# A minibinder on the helical surface of a Bartonella DUF6074 protein

The surface covered by the binder was a helical face of a DUF6074 family protein from Bartonella, where aromatic and aliphatic side chains lay among polar and charged ones. The 85-residue minibinder met it mainly through its own helices 2 and 5. All structures and binding outcomes described here were computed, and none came from an assay.

Target sequence: MKNSEKTILIFPQSKRIAKIKRVAEVIVSKQTMKAKNSYWRGIATDLDRKLTELGLSQEDVFAEVNSFSNEVQKELNRLQRTEHWNTTGDAS

Starting binder sequence: MSSDSKIDRKDLENIAVYYFFILQAVEGGEPEEEIKELVEELISRMKSPKVKKLLKKQFKKFFAKGVSEENLEKVMEEIRKELFS

Predicted structure:
């Protein structure tokens, strides 16, 4: 059903699962931090622009991009868990 | 703080970009020294002196409270509120 009767007119960016997974996969594939940074900057800039064109305020765009970042990081964490399983308080 | 004008678009863009890098470093368990370097890079890129001052204040609180994803998210929310208040 409609989640809102309010001003939110777009699909939340943090729920675009296929895009989030693809972005995380591309980041992992980059060989250097500079390449990862360049790719992410392009993703964030494009998202910022598209949300702005849809009419979201600067504050809402900022929040949406940050929420998307959180989900990409969760996916990156999932991809990296096979390397170290988890270090939840054990120093080694 | 900011009174009549929109926040510089490049400053906002860089904050969003570096938020991801800082978040990745925190989640990856990087040494606090490395995380501080990322924050210093972000602050050095700010065009607005007032934004620079705000970030320095808020990240100082972040490091004082402890490096964690939860505290980073709280600091980012405070930054958002001050930027857009």
């Amino acid at each position: 059903m409609k989640n809102s009767e309010k001003t939110i007119l777009i699909f939340p960016q943090s729920k675009r699962i296929a895009k989030i997974k693809r972005v995380a996969e591309v980041i992992v594939s980059k060989q250097t931090m500079k390449a990862k940074n360049s790719y992410w900057r392009g993703i964030a800039t494009d998202l910022d622009r598209k949300l702005t064109e849809l009419g979201l305020s600067q504050e809402d765009v900022f929040a949406e991009v940050n929420s998307f970042s959180n989900e990409v990081q969760k996916e990156l964490n999932r991809l990296q868990r096979t390397e170290h399983w988890n270090t939840t308080g054990d120093a080694s | 703080m900011s009174s009549d004008s929109k926040i510089d678009r490049k400053d906002l863009e860089n904050i969003a970009v570096y938020y991801f890098f800082i978040l990745q470093a925190v989640e990856g368990g990087e040494p606090e020294e490395e995380i501080k370097e990322l924050v210093e890079e972000l602050i050095s890129r700010m065009k607005s002196p007032k934004v620079k001052k705000l970030l320095k204040k808020q990240f100082k609180k972040f490091f004082a409270k402890g490096v964690s994803e939860e505290n980073l998210e709280k600091v980012m929310e405070e930054i958002r509120k001050e930027l857009f208040s």

Each mutant was made from the running best, initially the starting design, and compared with it. Substitutions always refer to the binder.

## The contacts around target F62 and W40

The first mutant combined L12K with F20Y, and predicted affinity fell sharply. Binder L12 had rested against target Q58 and F62, and binder F20 against target I27, W40, S69, V72 and L76. The mutant could not be placed reliably on the target. A charge or a hydroxyl may have been costly in these largely nonpolar surroundings, but their effects could not be separated.

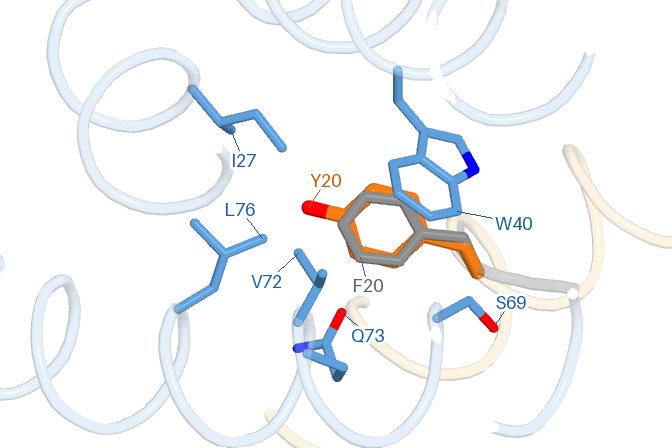
F20Y beside target I27, W40, V72 and L76, with the old side chain in gray, the new one in orange and target residues in blue. Each close-up shows one of several predicted models, with close polar atoms joined by dashes; the text goes by what most predictions agree on, which may be fewer bonds.

K6A with F84L ranked far worse. Binder K6 had only grazed target Q58, whereas binder F84 had lain against target Q58, E59 and F62. No dependable complex emerged, and loss of the aromatic ring seemed the likelier cause.

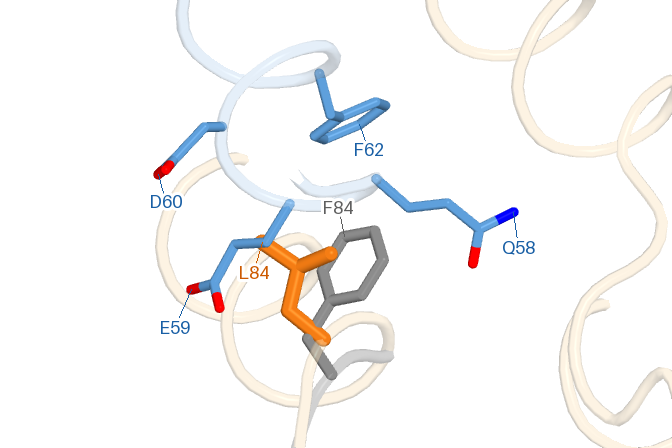
F84L, overlaid on the earlier pose, near target Q58, E59 and F62.

With F84H alone, computed binding went down steeply, and the binding mode became uncertain. Histidine kept a flat ring but made it smaller and more polar, which suggested that the site beside target F62 needed the hydrophobic surface of phenylalanine.

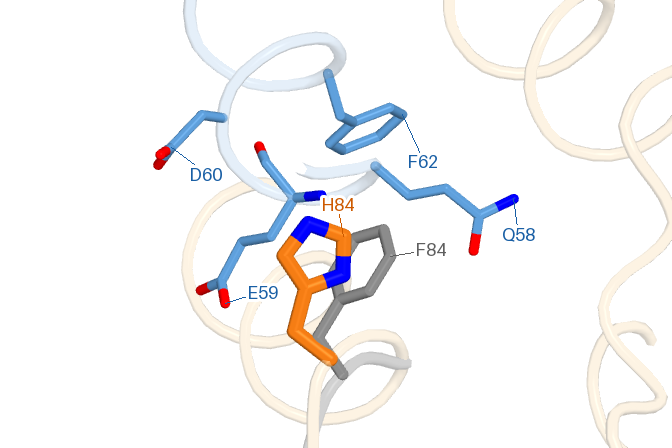
F84H, overlaid on the earlier pose, near target Q58, E59 and F62.

The mutant carrying N14D and R80L was predicted to bind more weakly. Binder N14 had hydrogen-bonded to target R41, but aspartate made no lasting contact despite its complementary charge. Leucine at 80 still touched target E59 and F62, without arginine's salt bridge to E59. New contacts from binder R9 to target T52 and from binder F20 to target Q73 apparently did not offset the lost polar interactions.

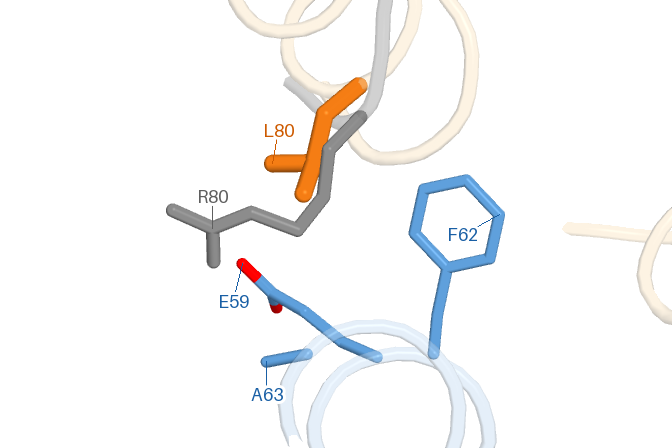
R80L beside target E59, F62 and A63.

## The middle of helix 2

F20G ranked better and became the running best. Phenylalanine had reached broadly across target I27, W40, S69, V72 and L76, while glycine merely brushed W40 and S69. Binder V17 gained a backbone hydrogen bond to target W40 and binder L23 settled against target S69, although binder N14 lost its bond to target R41. Removing the ring may have let the helix seat more closely, a benefit that the lost packing alone would not have suggested.

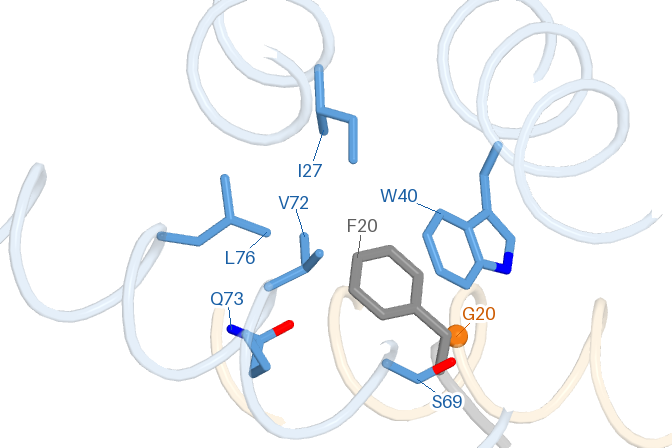
F20G among target I27, W40, S69, V72 and L76.

When G20F was paired with F21N, the modelled interface deteriorated greatly. The restored ring recovered its old contacts and the N14 hydrogen bond returned, but the gains at binder V17 and L23 disappeared. Binder F21 had covered target N37, W40 and R41, whereas asparagine scarcely reached N37. Because F20 alone had accounted for a smaller difference, the loss of F21 probably added to the cost.

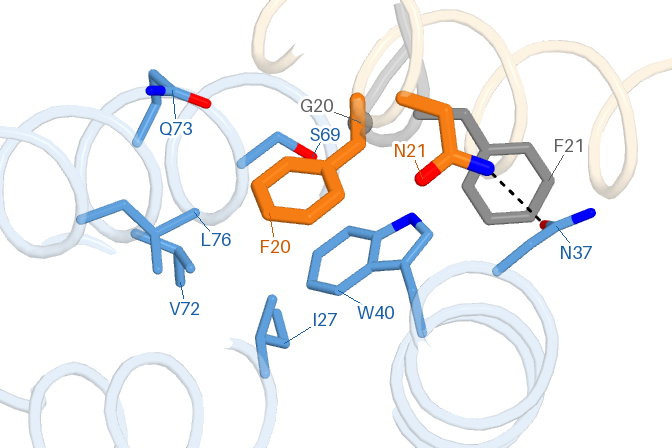
G20F and F21N near target I27, N37, W40 and L76.

L23Y together with Q24V lowered predicted affinity substantially. Binder L23 had fitted against target S69 and Q73, and binder Q24 had shared a backbone hydrogen bond with Q73. The mutant had no well-defined placement. Tyrosine might have been too bulky, or the β-branched valine poorly suited to the helix.

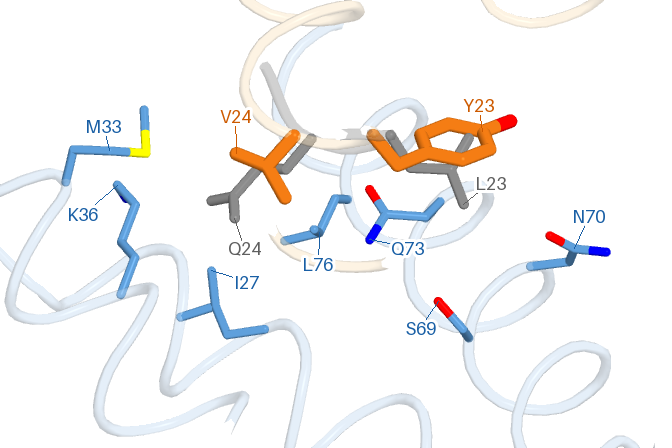
L23Y and Q24V near target S69, N70, Q73 and L76.

## The start of helix 2 and the face of helix 5

Computed binding went far down with E13Q and F84Y. Binder E13 had leaned on target T45, and binder F84 on target Q58, E59 and F62, but the new complex was too uncertain to inspect. A penalty for tyrosine's hydroxyl would fit the earlier histidine result, though E13Q could also have contributed.

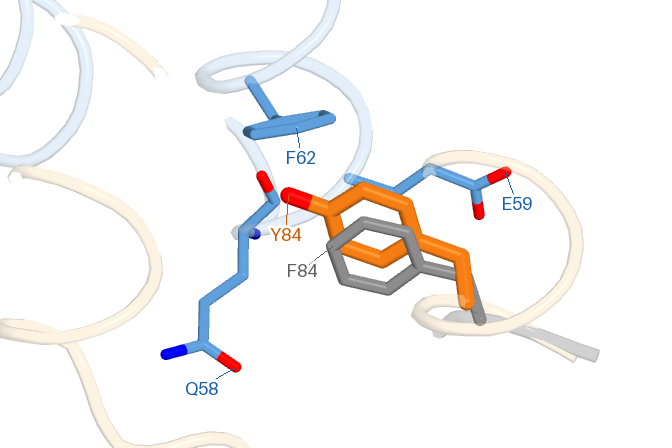
F84Y, overlaid on the earlier pose, near target Q58, E59 and F62.

The combination of L12K and E13Q likewise ranked much worse, with no credible docked arrangement. Lysine put a charge where leucine had met target Q58 and F62, and glutamine removed one beside target T45. Both substitutions had appeared in earlier poorly ranked pairs, but neither was tested alone.

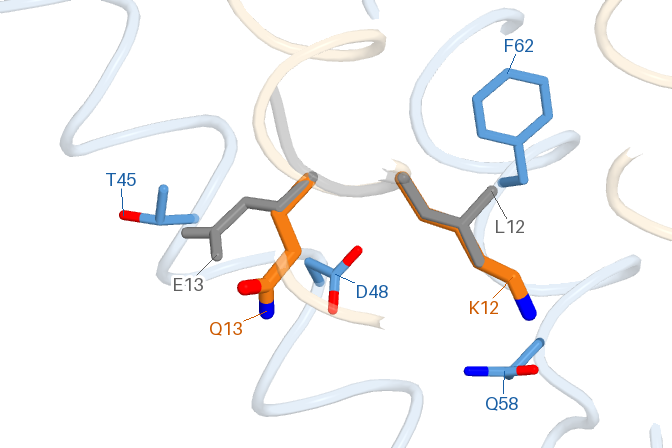
L12K and E13Q, overlaid on the earlier pose, near target T45, D48, Q58 and F62.

A mutant with E13D and E73D was predicted to bind far more weakly. Each substitution shortened an acidic side chain, one lying against target T45 and the other just reaching target N70. No reliable pose remained. Aspartate offers less nonpolar surface than glutamate and is less favorable in helices, so either change could have mattered.

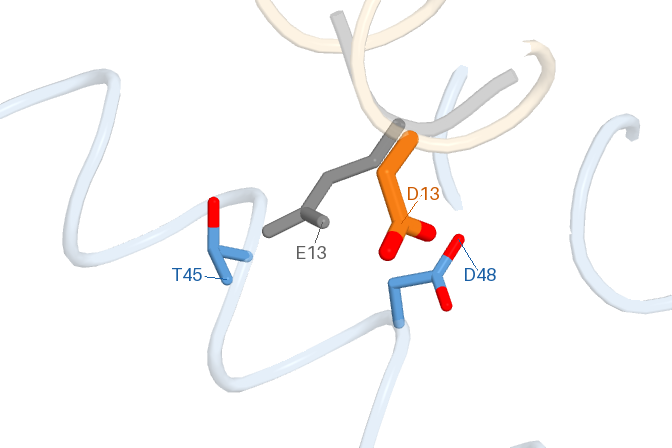
E13D beside target T45 and D48.

L12M with R80F brought a large fall in predicted affinity. Both original binder residues had touched target F62, with L12 also meeting Q58, and the mutant's position on the target was unresolved. Both replacements were hydrophobic, so shape may have counted for more than hydrophobicity around F62.

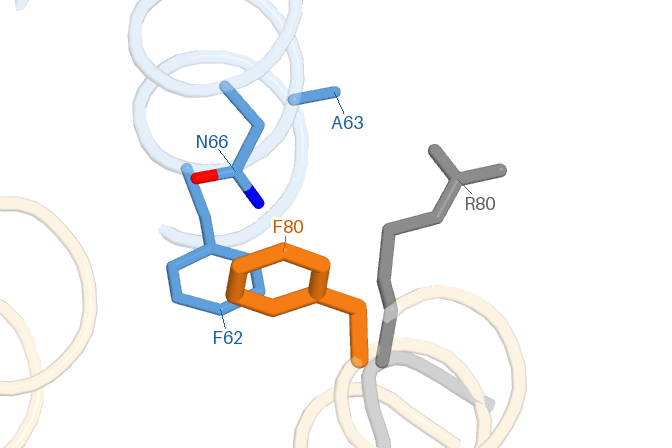
R80F, overlaid on the earlier pose, near target F62, A63 and N66.

## The rim and the length of helix 2

I43L and E69V left computed binding essentially unchanged, and neither was retained. Position 43, in binder helix 3, had no persistent target contact with either side chain. Binder E69 had only skimmed target Q73 and N77, and valine lost that marginal contact, apparently at little cost.

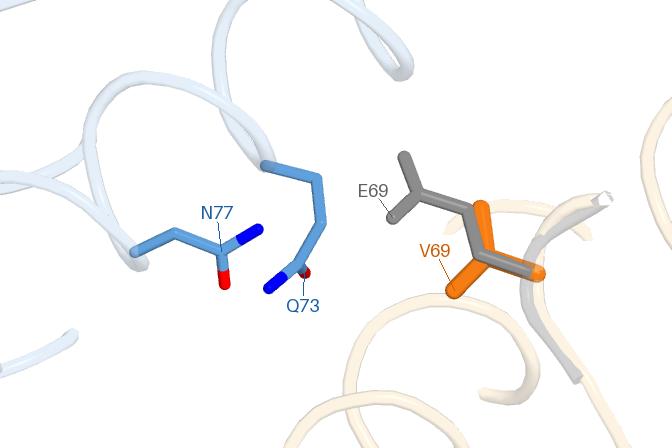
E69V near target Q73 and N77.

The modelled interface deteriorated severely with Y19F and L23I. Binder Y19 had lain along target N66, S69 and N70 and hydrogen-bonded to N70, an interaction that phenylalanine's side chain could not supply. Isoleucine moved the branch point of the side chain facing target S69 and Q73. Without a trustworthy complex, the loss could not be assigned to either change.

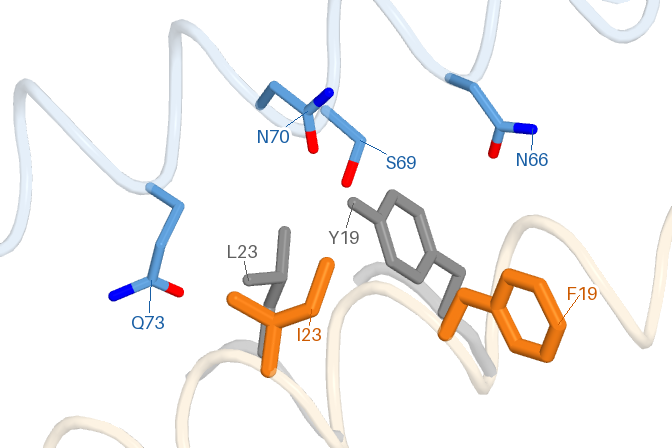
Y19F and L23I beside target N66, S69, N70 and Q73.

With E13L and E77Q, predicted affinity rose sharply, and this mutant became the running best. Binder E13 had packed against target T45, while leucine reached both T45 and D48. It plausibly supplied more nonpolar surface and removed a negative charge near the aspartate. Binder position 77 made no sustained target contact before or after, which pointed toward E13L without isolating it.

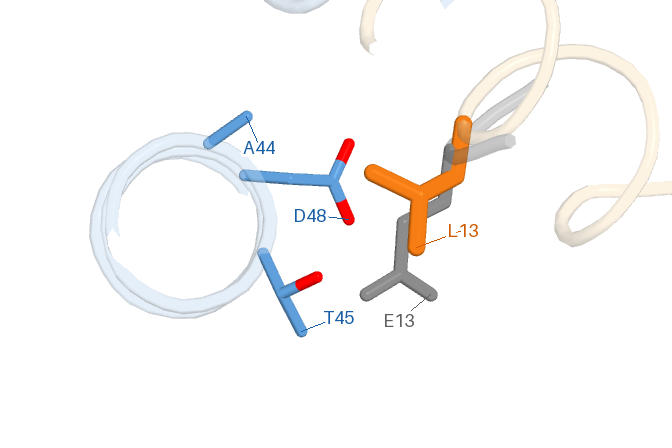
E13L beside target A44, T45 and D48.

N14H combined with Y18L ranked far worse and gave no settled binding mode. Binder N14 and Y18 had each made only glancing contact with target R41, so the contacts did not explain a loss of this size.

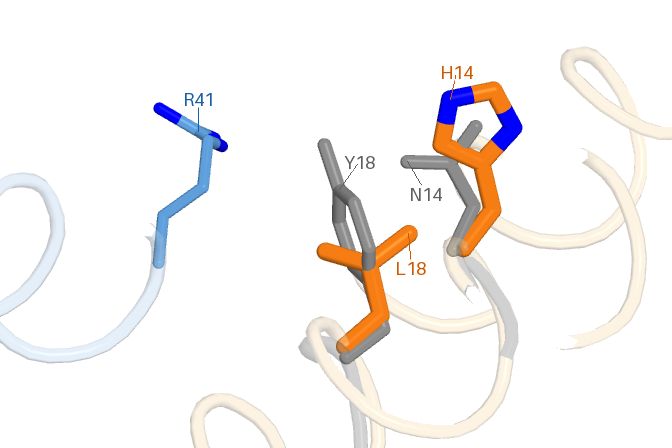
N14H and Y18L near target R41.

On its own, L83Y sent computed binding far down. Binder L83 had rested on target F62, and the mutant could not be docked with confidence. The larger, hydroxyl-bearing ring probably fitted poorly among the binder side chains already gathered there.

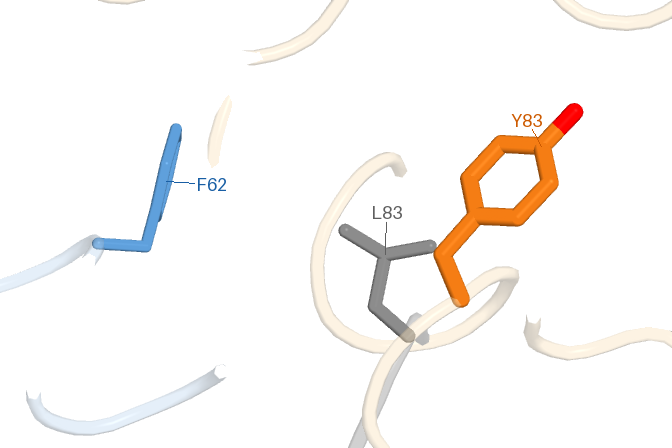
L83Y beside target F62.

The mutant with Q24M and G28A was predicted to bind more tightly and became the running best. Binder Q24 had packed against target L76, whereas methionine extended across target I27, K36, N37, W40 and L76. Its flexible, nonpolar chain thus covered part of the surface once occupied by binder F20, from one helical turn away. Alanine at 28 added a light touch on target M33, where glycine had none, and may have steadied the helix. The gain belonged to the pair.

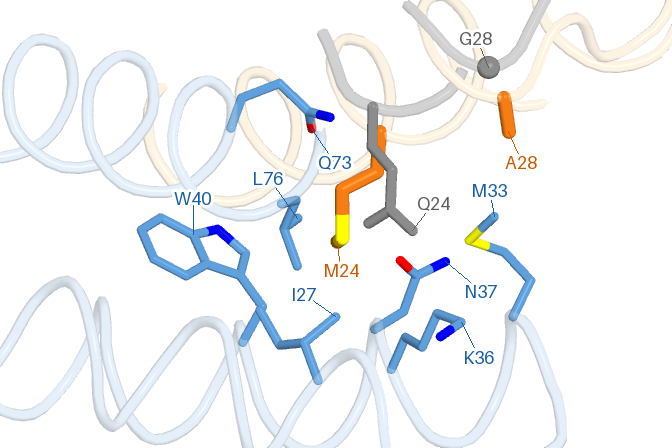
Q24M and G28A near target I27, M33, K36, N37, W40 and L76.

## The interface as a whole

That mutant was the best overall, carrying E13L, F20G, Q24M, G28A and E77Q. It ranked far better than the starting design, and its interface was predicted with confidence.

Final binder sequence: MSSDSKIDRKDLLNIAVYYGFILMAVEAGEPEEEIKELVEELISRMKSPKVKKLLKKQFKKFFAKGVSEENLEKVMQEIRKELFS

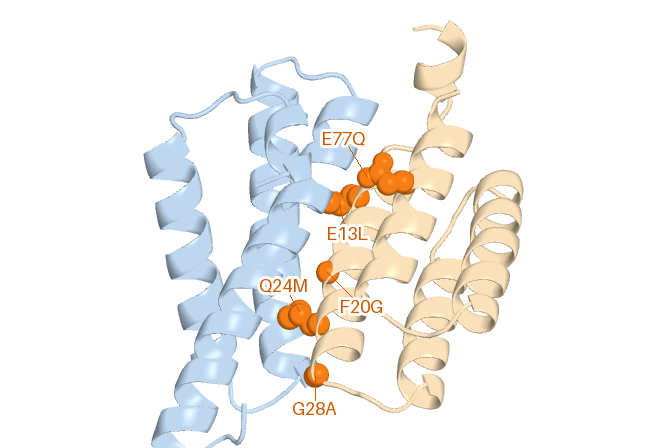
The final complex, with the target in pale blue, the binder in pale orange and side chains that differ from the start as orange spheres.

The predictions favored close hydrophobic packing on two patches of the target. Target F62 was surrounded by binder I15, A16, M76, R80, L83 and F84, with L12 nearby on target Q58. Phenylalanine at 84 and leucine at 83 had the clearest support, since a single, more polar replacement at either caused a large predicted loss. Around target W40, the preferred arrangement was glycine at binder position 20, phenylalanine at 21 and a long, flexible nonpolar chain at 24. Between the patches, leucine at 13 suited target T45 and D48, although the evidence for positions 13, 21 and 24 came from paired substitutions.

The favored design also kept L23 against target S69 and Q73, hydrogen bonds from binder Y19 to target N70 and from binder E27 to target N77, and a salt bridge from binder R80 to target E59. On this evidence, the features to avoid were polar rings at 83 or 84 and a bulky ring at 20, and, less certainly, a charge at 12, a short polar residue at 21 and loss of the hydroxyl at 19.